The target is an Lrp/AsnC family transcriptional regulator from Microbacterium.

Target sequence: MVSSSKNPQAVSLDAFDRAILAALVEDGRMTNAALAARVGLAESTCAYRVRALRDSGVISSINARVDLAAVGRPIQAVVQVHLSSHSRVHIDELFDRLVEIPGALSVVHVAGDNDFHLHLAVASPERLRDLILEHITSHPAVTKTETQLVFEVRRGAGALGPL

Starting minibinder: EIVFKIPIDDDDDDEEVIEELYDVFIEFGLELLANKDEGKAFSMSMSTTPDRVEIKVTYSGDFSKNLKFKIEEFERKFREILESR

Predicted complex (target, then binder):
Amino acid sequence: MVSSSKNPQAVSLDAFDRAILAALVEDGRMTNAALAARVGLAESTCAYRVRALRDSGVISSINARVDLAAVGRPIQAVVQVHLSSHSRVHIDELFDRLVEIPGALSVVHVAGDNDFHLHLAVASPERLRDLILEHITSHPAVTKTETQLVFEVRRGAGALGPL
Amino acid sequence: EIVFKIPIDDDDDDEEVIEELYDVFIEFGLELLANKDEGKAFSMSMSTTPDRVEIKVTYSGDFSKNLKFKIEEFERKFREILESR
């Protein structure tokens, strides 16, 4: 990765690479033949470019999305976690613990404060309460939690649109 | 517009009270979710520190008599939990 002072993605990715990425974001199981046809490449060239995108880490992963209610987690909450200390040991340790909470969909460590924002999915109100008390409030570095129930989640436009 | 600030004692060892406050908070939040458009007029959060729990509910506009009654019912539930300590 070139330094961030320039636009390294524009230098390292061409229009075919971007078309490949957009297609795979829509359908990560698209066959190489279908992908090559869609972006206008020979199949061998498309396969090479996909391998290069995976090897470089531009394609970080390909995953299934699951319906949360269908897997027994219909209740969602956002939890903000505030810390008493700027100690790196507490920050890294708590971060590791938070990402392992059953039902944690994402954990974000925000700049400026030692605050974490969690997005959780749980089976029941009681499970939500228990997770917060057992996994978050109990940690000695945590000075405050703030909990909000989630009305609705929608996916955003994603990273591959106009800059 | 109504704001609930419900201080509790500073005893972090009172886990049963904290659990009851969470239960009522979540129940109230689920009621708001079930009341679609009116529920969207609410902002609610529960903040927990080692020494206290604070519950904030902020809203604006006029509500049906039914929803206003439910708000008063949840206020009463919160107050009863705090008084039972």

All structures here come from a model, and every binding outcome is predicted from them rather than measured.

Is G29K+L33V+M44V+S47R a predicted improvement or regression over the starting design, our first reference? In the binder's first helix, Leu33 rests on the target's Phe151 and Gly29 grazes its Leu149. In the binder's second strand, Met44 and Ser47 skim the target's strand between Lys144 and Gln148. A large predicted regression. No reliable pose emerges. Arg47 might repel the target's Lys144, but any of the substitutions could be responsible.

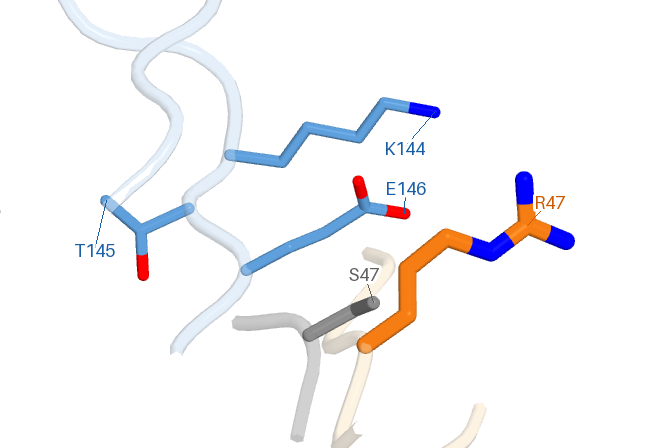
S47R beside the target's Lys144, Thr145 and Glu146, with the old side chain gray, the new one orange and target residues blue. Throughout, dashed lines are the polar contacts of just the one model drawn; the description keeps to bonds found in a majority of the models.

Could you say whether E27H+M46L is favourable? Helical Glu27 has no steady partner, while Met46 shares a backbone hydrogen bond with the target's Thr147. Yes, it is predicted to be favourable, and it becomes the reference. His27 lies against the target's Pro125 and Leu46 keeps the bond, although the binder's Pro50 leaves the target's Thr143. A ring against proline plausibly adds useful packing, but we cannot divide the credit.

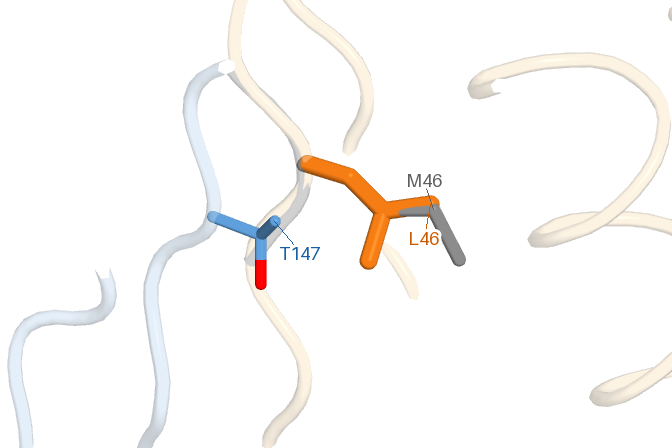
M46L beside the target's Thr147.

What verdict describes the predicted effect of L46S+T48W? Leu46 and Thr48 pair the binder's strand with the target's, bonding through the backbone to its Thr147 and Thr145 respectively. Decline, and a steep one. The model cannot place the binder confidently. Serine may strip away nonpolar support for the pairing, or tryptophan may be too bulky.

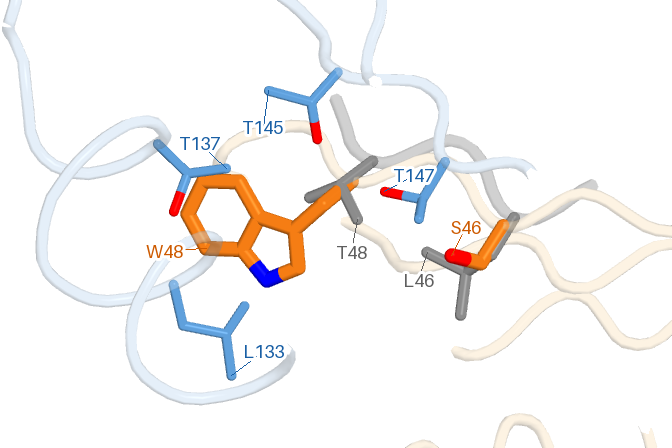
T48W and L46S with the target's Leu133, Thr137, Thr145 and Thr147.

Does T48H make the binder less effective? Again, Thr48 bonds to the backbone of the target's Thr145. No, it is predicted to be more effective, and we adopt it as the reference. His48 preserves the bond and reaches Thr137 on a target helix, while the binder's Ser45 settles against the target's Gln148. This substitution earns the credit alone, probably because a medium-sized ring spans a gap that threonine cannot.

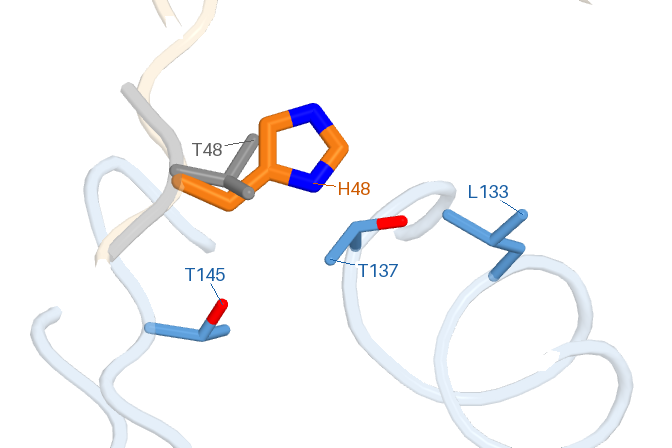
T48H with the target's Leu133, Thr137 and Thr145.

Is E19D+Y22S+L30F+F42H predicted to be the better binder? Along the binder's helix, Glu19 meets the target's Arg129, Tyr22 covers its Arg129, Ile132 and Leu133, and Leu30 touches its Ile75 and Pro125. Phe42, on the strand, brushes the target's Phe151. No, it is predicted to be far worse, with no dependable pose. Removing tyrosine's broad ring from a largely nonpolar patch is a plausible cause, though it is not tested alone.

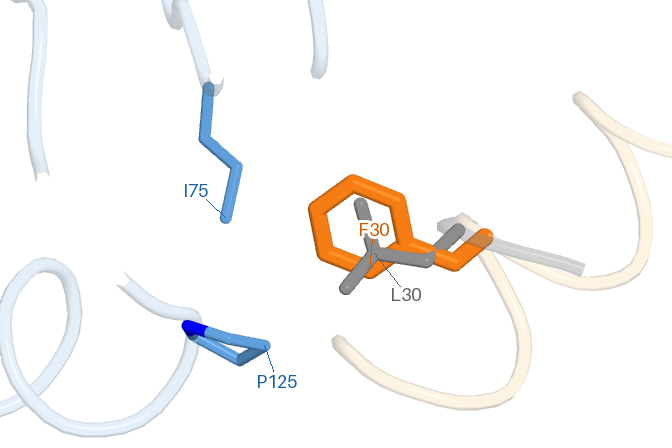
L30F with the target's Ile75 and Pro125.

Would S45E+T49A weaken binding? On the binder's strand, Ser45 hydrogen-bonds to the target's Glu146 and lies against it and Gln148, while Thr49 leans on the target's Lys144. Not weaker, just equivalent in the prediction, so the reference stays. Glu45 keeps the packing but puts a negative charge beside Glu146, Ala49 makes only glancing contact, and the binder's Arg52 nears the like-charged Lys144. These positions seem tolerant, perhaps because water screens the charges.

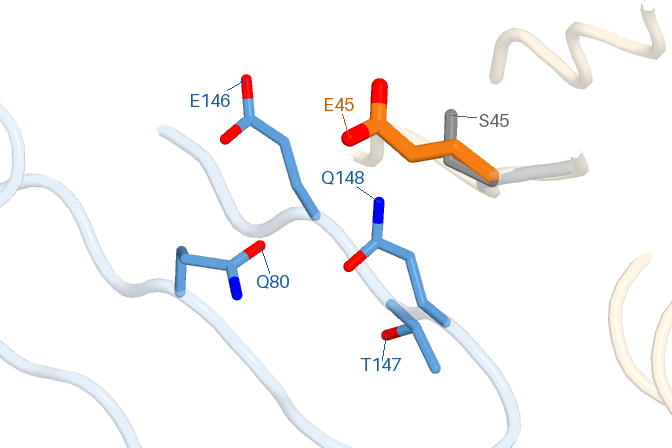
S45E with the target's Gln80, Glu146, Thr147 and Gln148.

Does F42M+S45H+L46S+T49H improve on the reference or fall behind it? All lie on the binder's strand, where Phe42 grazes the target's Phe151, Ser45 and Leu46 bond to its Glu146 and Thr147, and Thr49 touches its Lys144. It falls behind in predicted binding. Ser46 now bonds to the target's Thr145, which His48 releases. Met42 skims the target's Thr147 and Gln148, His45 and Ser43 meet its Glu146, and His49 has no steady partner. The strand appears to have slipped out of register, possibly for want of leucine's anchoring bulk.

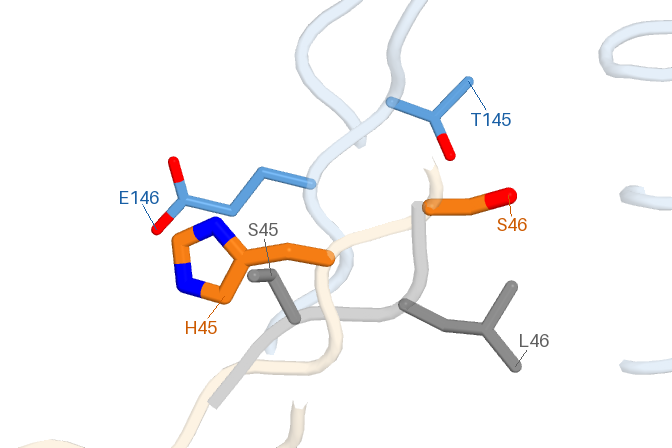
S45H and L46S by the target's Thr145 and Glu146, with the old binder laid onto the new pose.

Is F25N+L46K a favourable change? Phe25 on the binder's helix packs against the target's Thr147, the residue whose backbone Leu46 bonds to. No, it is predicted to be strongly unfavourable, and no convincing complex forms. An amide and a charge probably suit this spot poorly, since burying them means shedding their water.

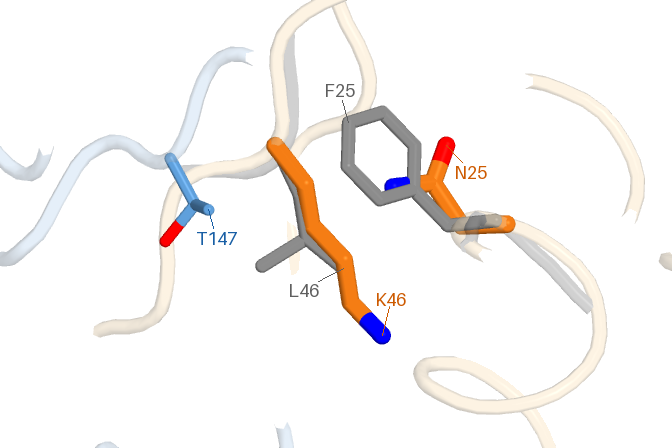
L46K and F25N beside the target's Thr147.

What should we expect from D23N+I26V+L30F+F42E? The binder's Asp23 forms a salt bridge with the target's Arg129, and Ile26 nestles against its Pro125, Leu128 and Arg129. Leu30 touches the target's Ile75 and Pro125, and Phe42 brushes its Phe151. Decline, a large one by prediction. Asn23 loses the bridge, Val26 keeps only Pro125, Phe30 keeps only Ile75, and Glu42 finds no steady partner. The binder's His27 also leaves Pro125, and Ser45 loses its hydrogen bond. Lost charge pairing and thinner packing probably loosen the helix together.

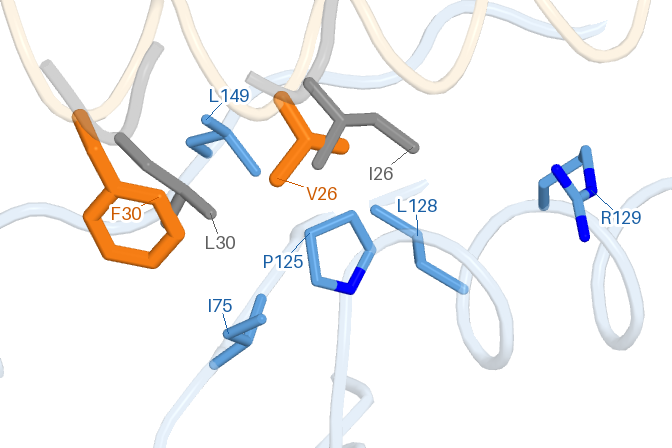
I26V and L30F with the target's Ile75, Pro125, Leu128, Arg129 and Leu149.

Does I6K+L33K+D37L+S45V render the binder less effective? Ile6 in its first strand and Asp37 in a loop lack steady partners, Leu33 rests on the target's Phe151, and Ser45 bonds to its Glu146. No, it is predicted to be more effective, and it becomes the reference. Lys33 and Leu37 both lie against Phe151, Val45 packs against the target's Glu146 and Gln148 without the bond, and Lys6 stays clear. The binder's Phe25 and Ile26 gain the target's Leu149 and Pro50 regains its Thr143, while Ile18 leaves its Leu133. Fuller nonpolar coverage and valine's preference for strands may both help, though no substitution is isolated.

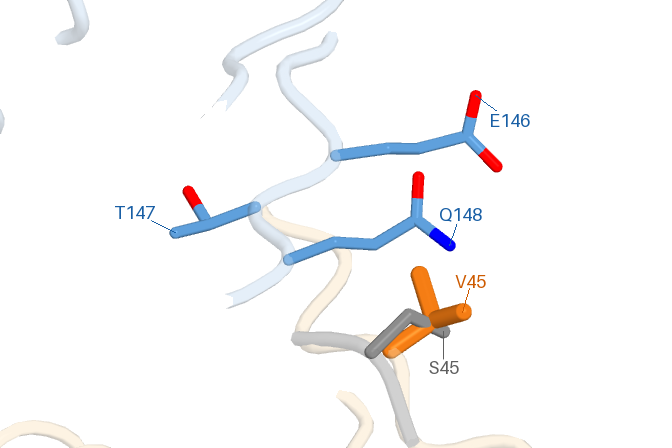
S45V with the target's Glu146, Thr147 and Gln148.

Is D23A+F25V+S47D+T49V the better binder? Asp23 pairs with the target's Arg129, Phe25 covers its Thr147 and Leu149, Ser47 skims its strand, and Thr49 touches its Lys144. No, it is predicted to be much worse, and its placement is uncertain. Losing both a salt bridge and an aromatic ring may be too costly, though the strand substitutions could contribute.

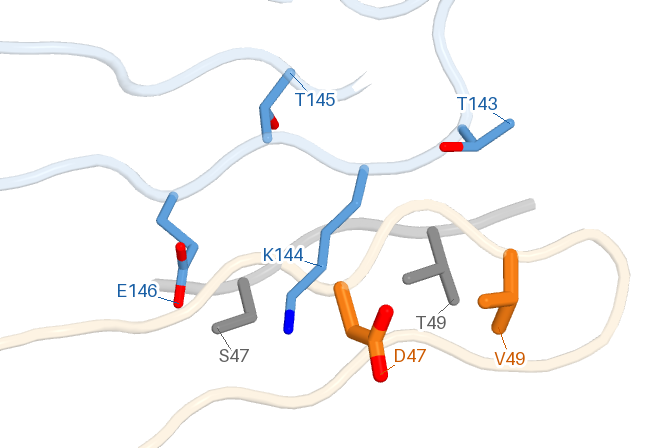
S47D and T49V by the target's Thr143, Lys144, Thr145 and Glu146, with the variant laid onto the earlier design's pose.

Might Y22F+F25L+L37K+L46V make a weaker binder? Tyr22 covers the target's Arg129, Ile132 and Leu133, Phe25 its Thr147 and Leu149, and Leu37 its Phe151, while Leu46 bonds to its Thr147. Yes, a far weaker one is predicted, without a trustworthy pose. Apart from the lysine these changes are conservative, so exact shape may matter, but we cannot identify the cause.

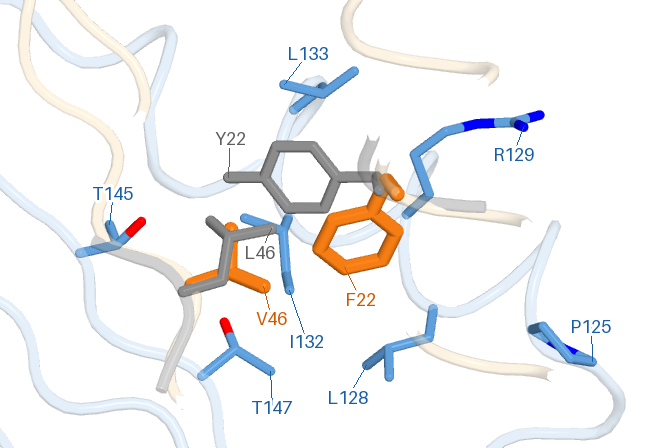
Y22F and L46V with the target's Pro125, Leu128, Arg129, Ile132, Leu133, Thr145 and Thr147.

Is D23A+L46M an improvement or a regression? Asp23 supplies the salt bridge to the target's Arg129, and Leu46 the backbone bond to its Thr147. A predicted regression. Met46 retains the bond, but Ala23 hardly reaches Arg129. The missing bridge is the visible loss, although methionine may also fit less snugly than leucine.

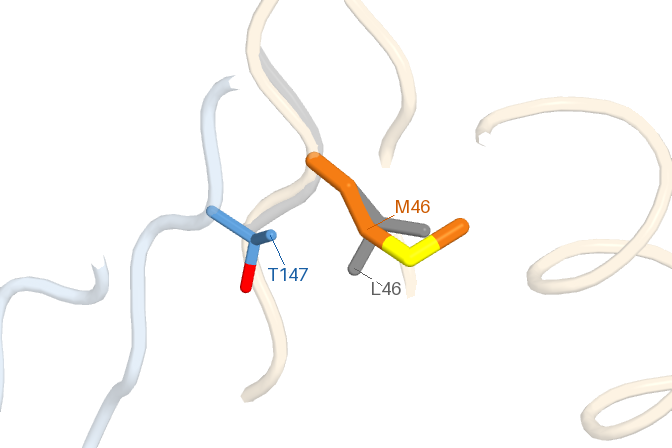
L46M beside the target's Thr147.

Would you call G29A favourable? Gly29, in the binder's helix, only grazes the target's Leu149 and Phe151. It is predicted to be neutral, and the reference stands. Ala29 packs against Leu149 while the binder's Leu37 loses Phe151, so gain and loss may cancel.

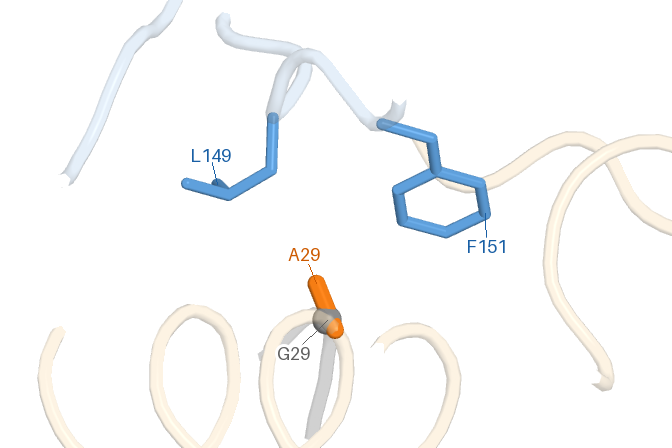
G29A with the target's Leu149 and Phe151.

What verdict sums up the predicted effect of D11N+E83A? Neither Asp11, in a binder loop, nor Glu83, in its second helix, steadily touches the target. None. Asn11 and Ala83 also stay off the interface, presumably explaining the tie, and we keep the reference.

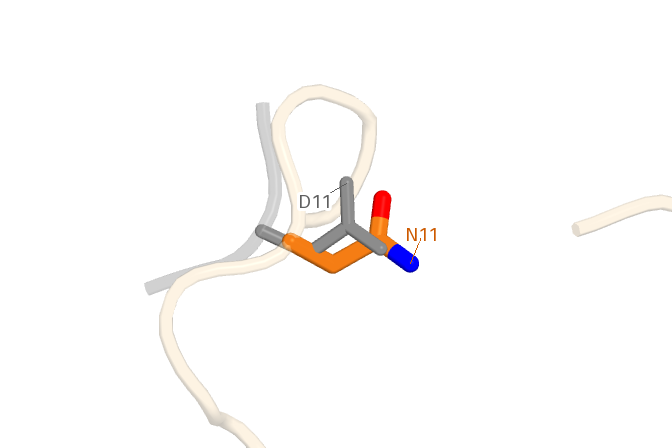
D11N, with no target residue close enough to be drawn.

The best design overall carries I6K+E27H+L33K+D37L+S45V+M46L+T48H. It is predicted to bind far better than the start, with a confidently modelled interface.

Final sequence: EIVFKKPIDDDDDDEEVIEELYDVFIHFGLELKANKLEGKAFSMVLSHTPDRVEIKVTYSGDFSKNLKFKIEEFERKFREILESR

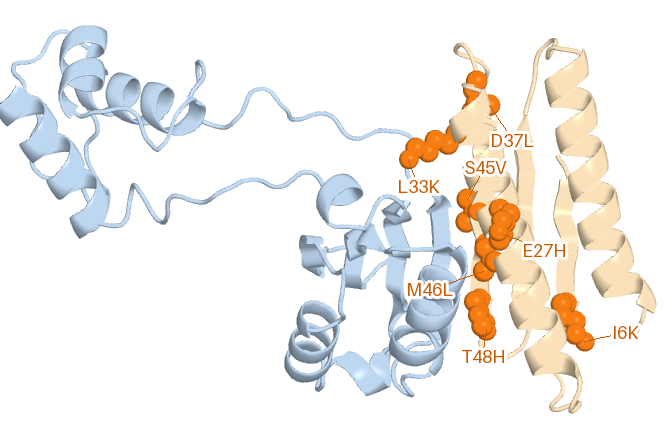
The whole final complex, with the target pale blue, the binder pale orange and side chains that differ from the start as orange spheres.

So what does this target want? The predictions favour a binder strand paired in register with the target's Thr145 and Thr147, with leucine at binder position 46 and histidine at 48 reaching the target's Thr137. Binder position 45 accepts serine, glutamate or valine.

Alongside, they favour a helix with acidic Asp23 against the target's Arg129, aromatic Tyr22 over its Ile132 and Leu133, and nonpolar Phe25, Ile26 and Leu30 across its Thr147, Leu149, Leu128 and Ile75. The binder's His27 offers a ring to the target's Pro125, while Lys33 and Leu37 lay their carbon chains against its Phe151.

The predictions discourage serine or lysine at binder position 46, smaller side chains at 22, 25 and 26, and removing the charge at 23. These warnings come from combined substitutions, so each is less certain than the predicted benefit of His48.